Mutational analysis of a minibinder against a bacterial pseudouridine synthase

The surface covered by the binder on its target, a bacterial pseudouridine synthase, comprised two helical segments, several loops and one strand position. Alanine, valine, glycine and proline gave it a partly nonpolar character, while acidic and basic side chains offered partners for hydrogen bonds and salt bridges.

The target sequence, possibly one domain of the enzyme, was: MPRLILFNKPFGVLSQFTDKGTEGSPRKTLSDFITVPGVYAAGRLDQDSEGLLVLTDDGQLQNRISDPKFKQPKTYWVQVEGVPDEAALKALRTGVTLKDGKTAPAKAEAIPEPENLWPRDPPIRVRKSVPDSWISLTITEGRNRQVRRMTASVGHPTLRLIRAQVGEWTLNGLGTGQWRKA

The starting sequence of the 63-residue minibinder was: QPPYGFDSKESAEFIARQFKKRFGDDAREELREFFERQADEYDYTEAEARRLLRFLLKQLDKQ

Computed backbone of the complex, before any changes:
Amino acid sequence: MPRLILFNKPFGVLSQFTDKGTEGSPRKTLSDFITVPGVYAAGRLDQDSEGLLVLTDDGQLQNRISDPKFKQPKTYWVQVEGVPDEAALKALRTGVTLKDGKTAPAKAEAIPEPENLWPRDPPIRVRKSVPDSWISLTITEGRNRQVRRMTASVGHPTLRLIRAQVGEWTLNGLGTGQWRKA
Amino acid sequence: QPPYGFDSKESAEFIARQFKKRFGDDAREELREFFERQADEYDYTEAEARRLLRFLLKQLDKQ
């Protein structure tokens, strides 16, 4: 039976088990959190993103989860600068033109702040004069920093990014820095 | 066609309208700050960044 691990990745943690950076700048990796041998990430989260990372020891499962051709839906909770109006949400849904092409159709909705949200360490930078808000964004692509680029293209830069769901898997109460078998 | 800053002319026009609505007379300064944050994200050269910002500000002036 293939192993399948769900991990709630904290901010600042690399989606890999080793850090090949300089000795003067050690960064946290998956090895600081996950003790299960022989697993590797199925897809990646940016170092400055949080939330659901799926790990497995099965190459076919990894490919099915991470390969863009399978178009696994991924849902993000996105804290953005400002409050997107319906025109902004509609633009996200129908597609925005990024440097590497127009984005595929997506789901986008304003949401309240997610319940039981863990604090980010370090905290986001807050601007007193500009409100922020949350949206839910579901995409089937995985371009480099895609969610951040999408929200910026409609005038609402991403302040905090949490992947809440990958395919059928969700965080389901998993605390930041914790993992479990799926 | 603008270059790829904020990824399309459509996006630039949309952002300009949104900033005018949100910030009124402060929209130029807010758009400069917004652009500075995004320029790091997209690895623009200094020349690209200046050109893109001028284009955004021009769209704002049309609002």
């Amino acid at each position: 039976m293939p192993r399948l691990i769900l991990f709630n990745k904290p901010f600042g943690v690399l989606s890999q088990f080793t850090d090949k950076g300089t000795e003067g700048s050690p960064r946290k990796t998956l090895s600081d959190f996950i003790t299960v041998p022989g697993v590797y990430a199925a897809g990646r989260l940016d170092q400055d993103s949080e939330g659901l990372l799926v790990l497995t020891d099965d190459g076919q499962l990894q490919n099915r989860i991470s390969d863009p051709k399978f178009k696994q839906p991924k849902t993000y909770w996105v804290q953005v600068e400002g409050v997107p109006d319906e025109a902004a949400l509609k633009a996200l849904r129908t597609g925005v033109t990024l440097k590497d092409g127009k984005t595929a159709p997506a789901k986008a909705e304003a949401i309240p702040e997610p319940e039981n949200l863990w604090p980010r360490d370090p905290p986001i930078r807050v601007r007193k004069s500009v409100p922020d808000s949350w949206i839910s964004l579901t995409i089937t692509e995985g371009r480099n920093r895609q969610v951040r680029r999408m929200t910026a293209s409609v005038g609402h830069p991403t302040l905090r990014l949490i992947r809440a769901q990958v395919g059928e898997w969700t965080l389901n109460g998993l605390g930041t820095g914790q993992w479990r078998k799926a | 066609q603008p270059p790829y800053g904020f990824d399309s002319k459509e996006s630039a026009e949309f952002i300009a309208r949104q900033f005018k609505k949100r910030f009124g007379d402060d929209a130029r300064e807010e758009l400069r700050e917004f652009f500075e944050r995004q320029a790091d994200e997209y690895d623009y050269t200094e020349a690209e960044a200046r050109r893109l910002l001028r284009f955004l500000l021009k769209q704002l002036d049309k609002q």

All structures and changes in binding described here were estimated by computation, and experiments would be required to confirm them. Each trial introduced one or two mutations into the best design so far, termed the baseline, and was compared with it. The starting design could not be placed reliably on the target.

(1) The binder was mutated from F to Y at position 6, a loop site with no assignable contacts. The variant scored level with the baseline and was not kept. Its placement remained uncertain despite the added hydroxyl.

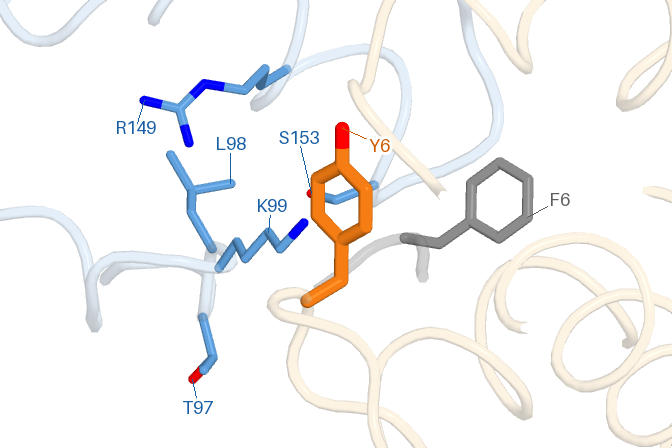
F to Y at position 6 near target T97, K99 and S153, with the old binder overlaid on the new pose, the old side chain gray, the new one orange and target residues blue. Each close-up shows one of several predicted models, with close polar atoms joined by dashes; only those that persist from model to model count as bonds in the text.

(2) In helix 2, E to Q at position 41 neutralized a glutamate whose partners were unknown. Predicted binding was essentially unchanged, and the baseline stood. No dependable binding mode emerged in which to assess the amide.

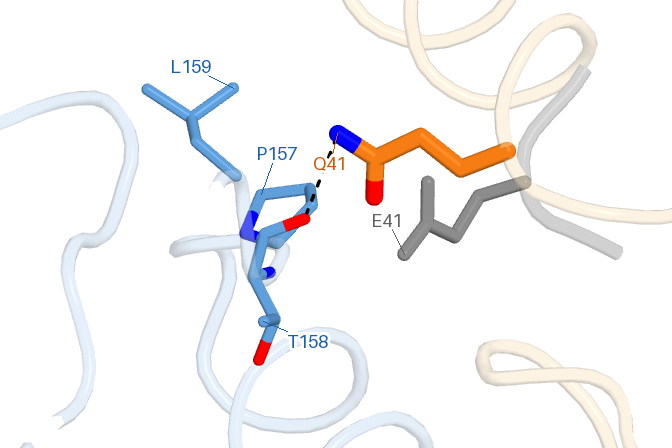
E to Q at position 41, overlaid in the new pose near target P157, T158 and L159.

(3) The mutation E to K at position 41 reversed the charge of the same unplaced glutamate. This variant was a poorer predicted binder and was discarded. Its contacts were unresolved, but since neutralization had been tolerated, the added positive charge was the likelier cause.

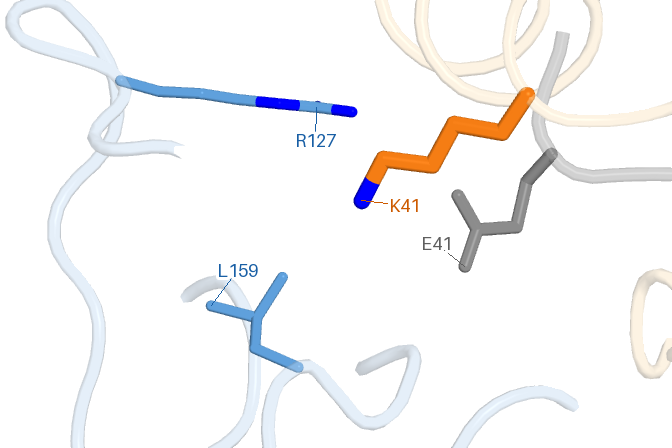
E to K at position 41, overlaid in the new pose near target R127 and L159.

(4) Also in helix 2, E to R at position 30 replaced an acidic residue with no established partner. The design scored below the baseline and was dropped. Repulsion from the target's basic residues was conceivable, although the placement was too uncertain to show it.

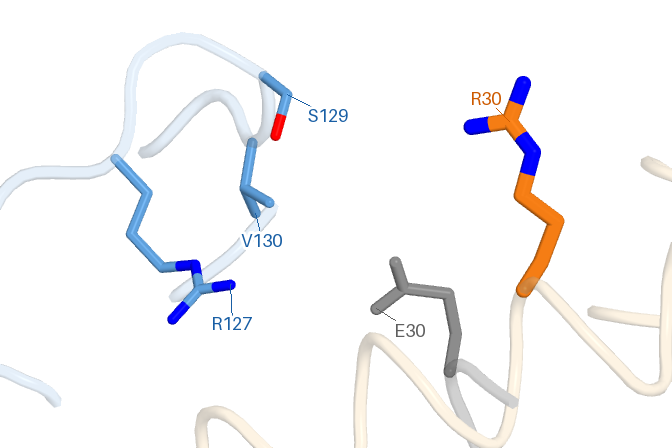
E to R at position 30, with target R127, S129 and V130.

(5) The mutation D to S at position 7 removed a loop carboxylate whose contacts were undefined. The result was expected to be a weaker binder, so aspartate stayed. With the complex still unresolved, no contact could explain the decline.

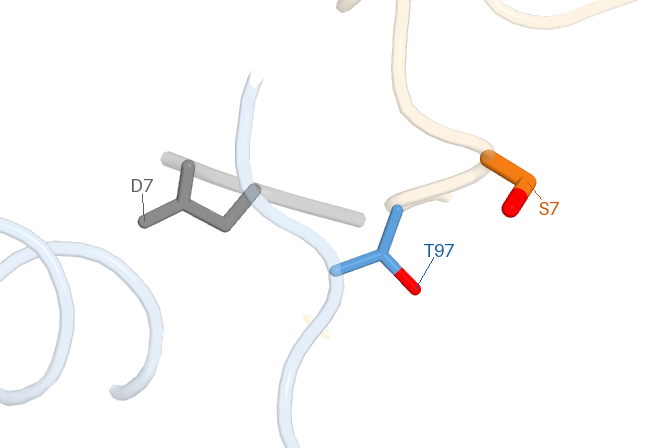
D to S at position 7, overlaid in the new pose near target T97.

(6) This trial combined S to H at position 8, in a loop, with Y to L at position 42, in helix 2; neither original residue had known partners. The variant scored far above the baseline and replaced it. The binder now adopted a well-defined position, with H8 against target T97 and L42 against target R149, A152 and S153. Leucine may have fitted this helical surface better than the bulkier tyrosine, and histidine may have offered threonine more contact area than serine, but their contributions were not separated.

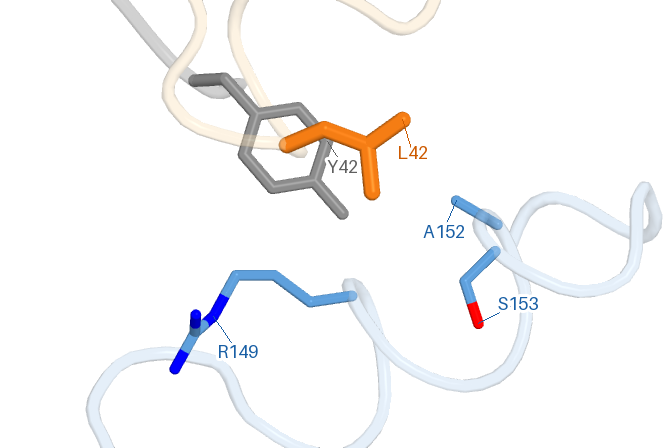
Y to L at position 42, with target R149, A152 and S153.

(7) In helix 1, F to H at position 19 altered a ring that rested on target G155. The variant was a far poorer predicted binder and was rejected. It no longer had a defined position on the target. Glycine leaves its backbone accessible, and a nonpolar phenyl ring probably covered that surface better than a smaller, polar imidazole.

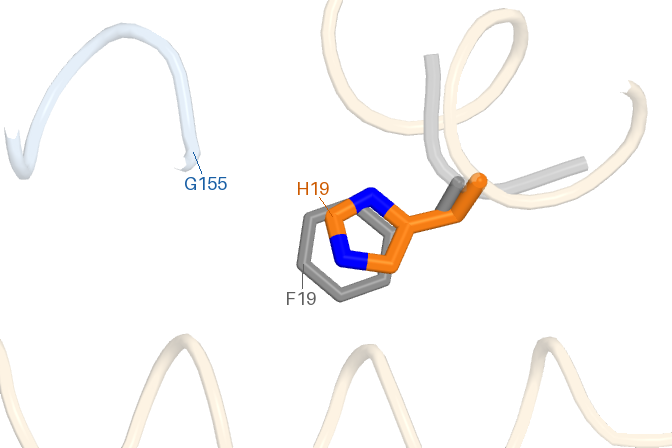
F to H at position 19, overlaid on the earlier pose beside target G155.

(8) The mutations E to N at position 30 and Q to V at position 38 were made together. Binder E30 had formed a salt bridge with target R127, and Q38 had lain against target P157. The pair scored far below the baseline and was not retained. N30 only grazed R127, and although V38 contacted target A152 as well as P157, binder F34 and L42 both lost A152. Either the broken charge pair or the disturbed packing could have been responsible.

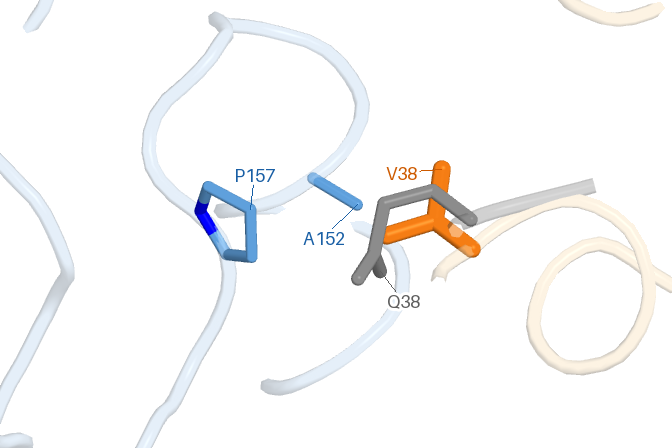
Q to V at position 38, with target A152 and P157.

(9) In helix 1, I to L at position 15 changed a side chain lying against target V154. The variant was a better predicted binder and became the baseline. Leucine met the same valine, so no new partner explained the gain. Its different branching or greater helix propensity may have helped.

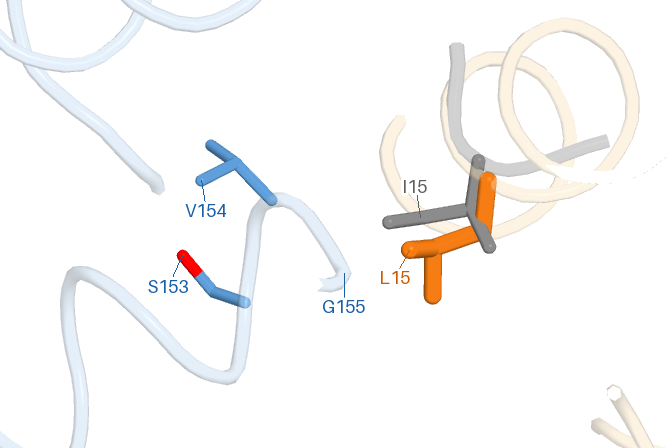
I to L at position 15, with target S153, V154 and G155.

(10) This trial paired F to H at position 14 with T to F at position 45. Binder F14 had covered target A87, A88, A91 and V154, whereas the loop residue T45 only brushed target K99. The design was expected to be a much weaker binder and was discarded. It could not be positioned reliably. A polar ring on a nonpolar patch was a plausible cause, though the bulky loop substitution may have contributed.

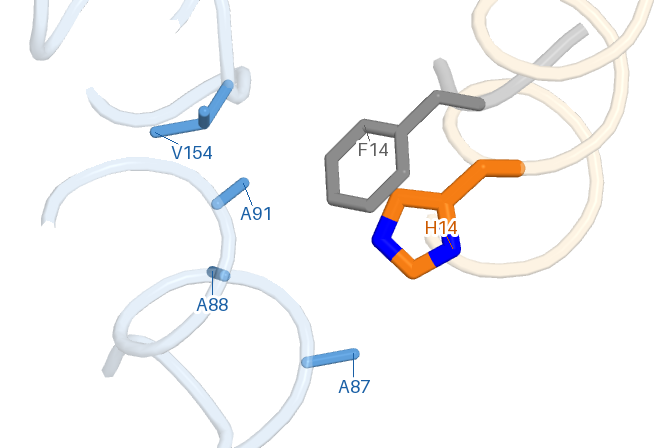
F to H at position 14, overlaid on the earlier pose beside target A87, A88, A91 and V154.

(11) Two loop residues were mutated, F to Q at position 6 and Y to K at position 44. The phenylalanine had no persistent partner, and the tyrosine lightly touched target K99. The variant scored below the baseline and was set aside. Neither new residue held a target contact, and K99 lost both a backbone hydrogen bond with binder D43 and a salt bridge with binder E48. The new lysine may have repelled K99, but its effect was not isolated.

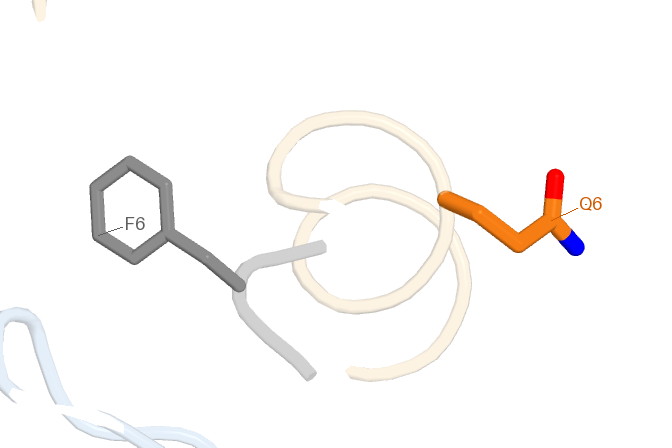
F to Q at position 6, overlaid in the new pose, with no target residue close enough to draw.

(12) Near the amino terminus, P to E at position 2 changed a residue without lasting target contacts. The variant scored about the same as the baseline, which was retained. Glutamate also found no partner, which probably explained the indifference.

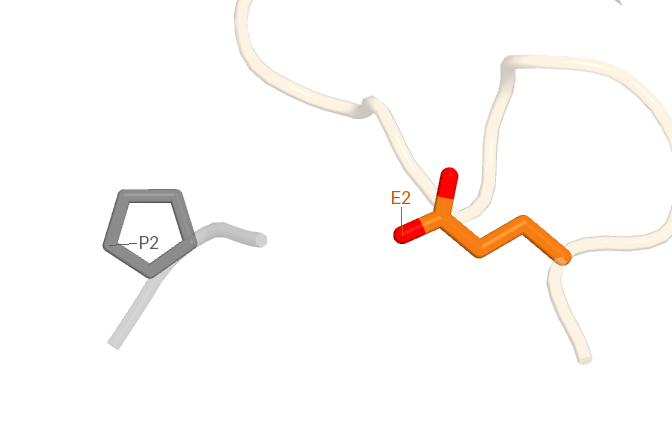
P to E at position 2, overlaid in the new pose, with no target residue nearby.

(13) In helix 1, L to A at position 15 accompanied Q to H at position 18. The leucine had contacted target V154, and the glutamine had hydrogen-bonded to target D85. This was a much poorer predicted binder, and neither mutation was kept. The binding mode became uncertain. Alanine was probably too short to cover the valine, and histidine may not have reproduced the hydrogen bond, but the two effects were confounded.

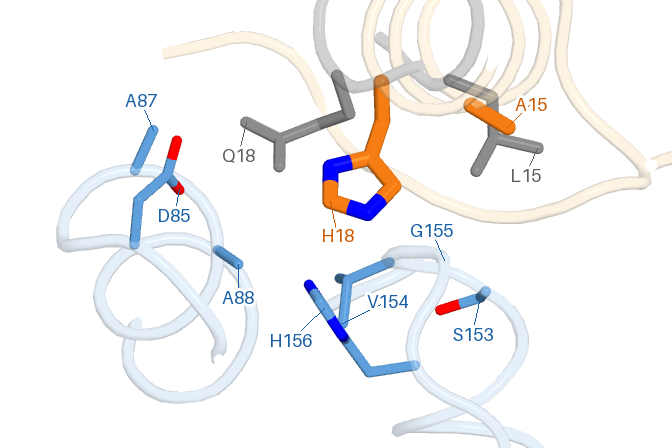
L to A at position 15 and Q to H at position 18, with target D85, A88 and V154.

(14) The mutation R to Q at position 22 shortened a helix 1 residue that hydrogen-bonded to the backbone of target G155 and leaned on H156. The variant was expected to be a weaker binder, and arginine remained. Glutamine made only glancing contacts with target G82, V130 and H156, suggesting that the backbone hydrogen bond required arginine's reach.

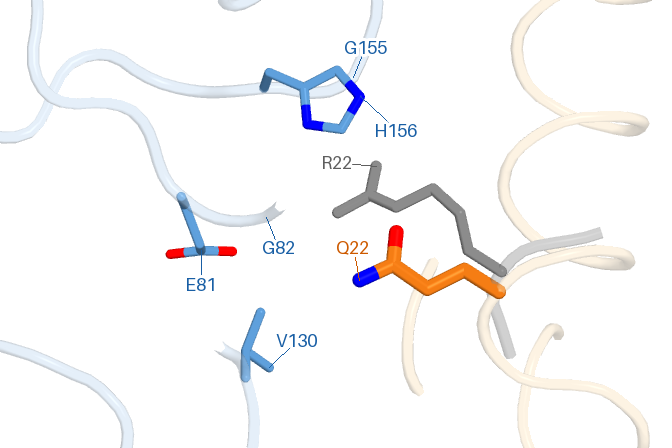
R to Q at position 22, with target G82, V130, G155 and H156.

(15) At the start of helix 3, E to P at position 46 replaced a residue with no sustained target contact. The design scored above the baseline and succeeded it. Proline did not engage the target either, leaving the gain unexplained by contacts. Proline is often accommodated in a helix's first turn, and here it may have stiffened the segment presented to target K99.

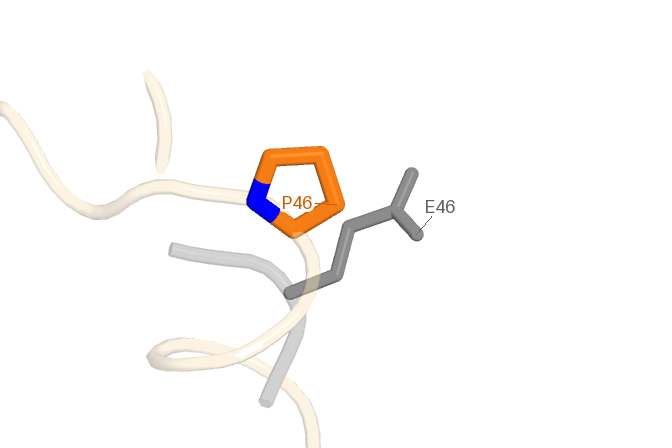
E to P at position 46, with no target residue within drawing range.

(16) In helix 1, S to T at position 11 added a methyl group to a residue that skimmed target T97. The variant scored far below the baseline and was rejected. Threonine made marginal contacts with target T97 and S153, which did not account for so large a loss. Its branched side chain may have crowded the interface or destabilized the helix.

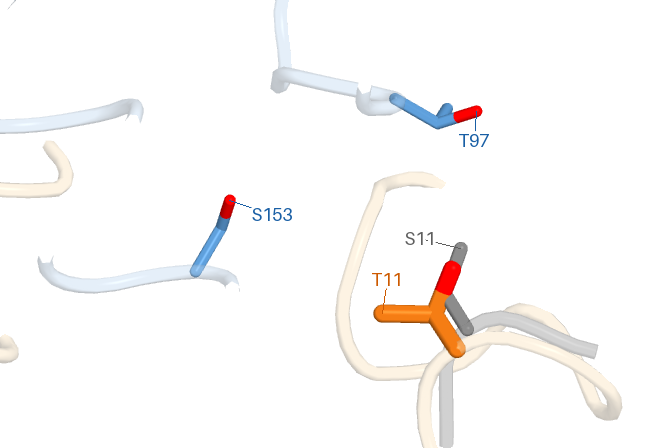
S to T at position 11, with target T97 and S153.

(17) The mutation Q to M at position 38 replaced a helix 2 residue then seated against target A152 and P157. The result was a poorer predicted binder and was dropped. Methionine retained only P157, and binder F14 lost target A91, although binder D43 gained packing against target K99. As with the earlier valine-containing variant, contacts shifted elsewhere, suggesting that glutamine seated the binder better than a nonpolar replacement.

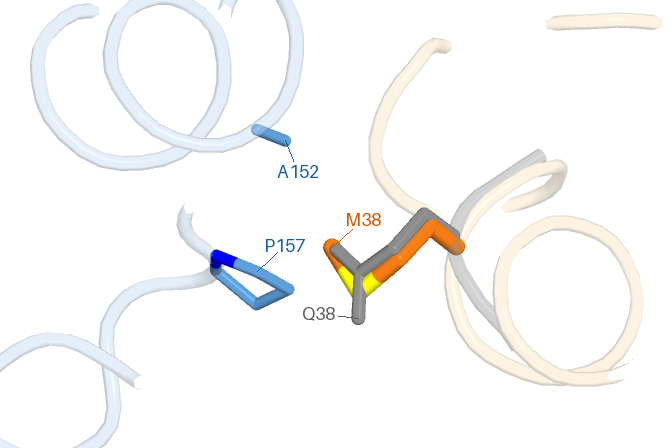
Q to M at position 38, with target A152 and P157.

(18) In helix 2, F to M at position 35 changed a residue lacking a stable target partner. The variant scored on a par with the baseline and was not adopted. Methionine likewise made no lasting contact, and new packing between binder D43 and target K99 brought no evident benefit. The site appeared to tolerate either hydrophobic residue.

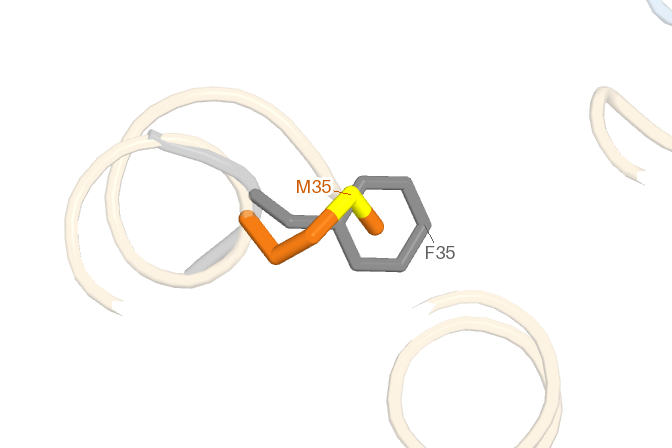
F to M at position 35, with no target residue near enough to show.

The best design carried S to H at position 8, I to L at position 15, Y to L at position 42 and E to P at position 46. It was a far better predicted binder than the starting design, and its interface was modelled with confidence.

Its sequence was: QPPYGFDHKESAEFLARQFKKRFGDDAREELREFFERQADELDYTPAEARRLLRFLLKQLDKQ

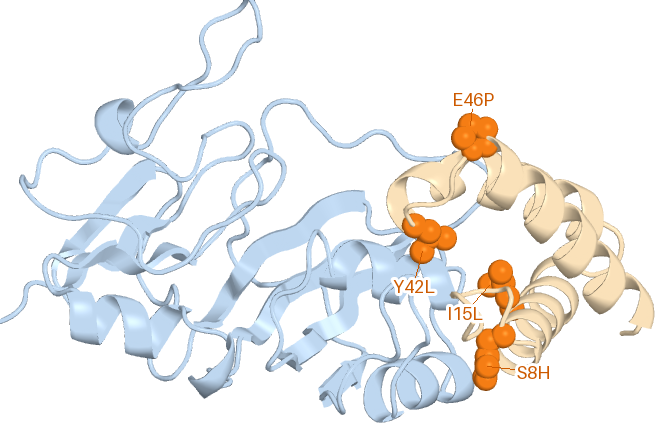
The final complex, with the target pale blue, the binder pale orange and side chains that differ from the start as orange spheres.

Overall, the predictions favored nonpolar coverage of the target's small side chains and exposed backbone. Binder F14 covered target A87, A88, A91 and V154, binder F19 lay over G155, and binder F34 spanned A152, G155 and P157. Leucine was preferred at position 15, against target V154. Leucine at 42, against target R149 and A152, was favored jointly with histidine at 8, against target T97. Position 11 suited a small serine, position 38 a glutamine, and position 46 a proline despite its lack of contact.

Around this core, the favored design supplied complementary polar groups. Binder E30 and E33 paired with target R127, E41 with target R145, and E48 with target K99, which binder Y4, D43 and Y44 also engaged. Binder Q18 and K21 met target D85, R37 met target E81, and R22 reached the backbone of target G155, although several of these contacts were never tested individually. The predictions argued against a polar ring at position 19, threonine at 11, methionine at 38 and glutamine at 22. Less directly, paired mutations cautioned against making position 14 polar, shrinking position 15, removing the charge at 30 or placing lysine beside target K99.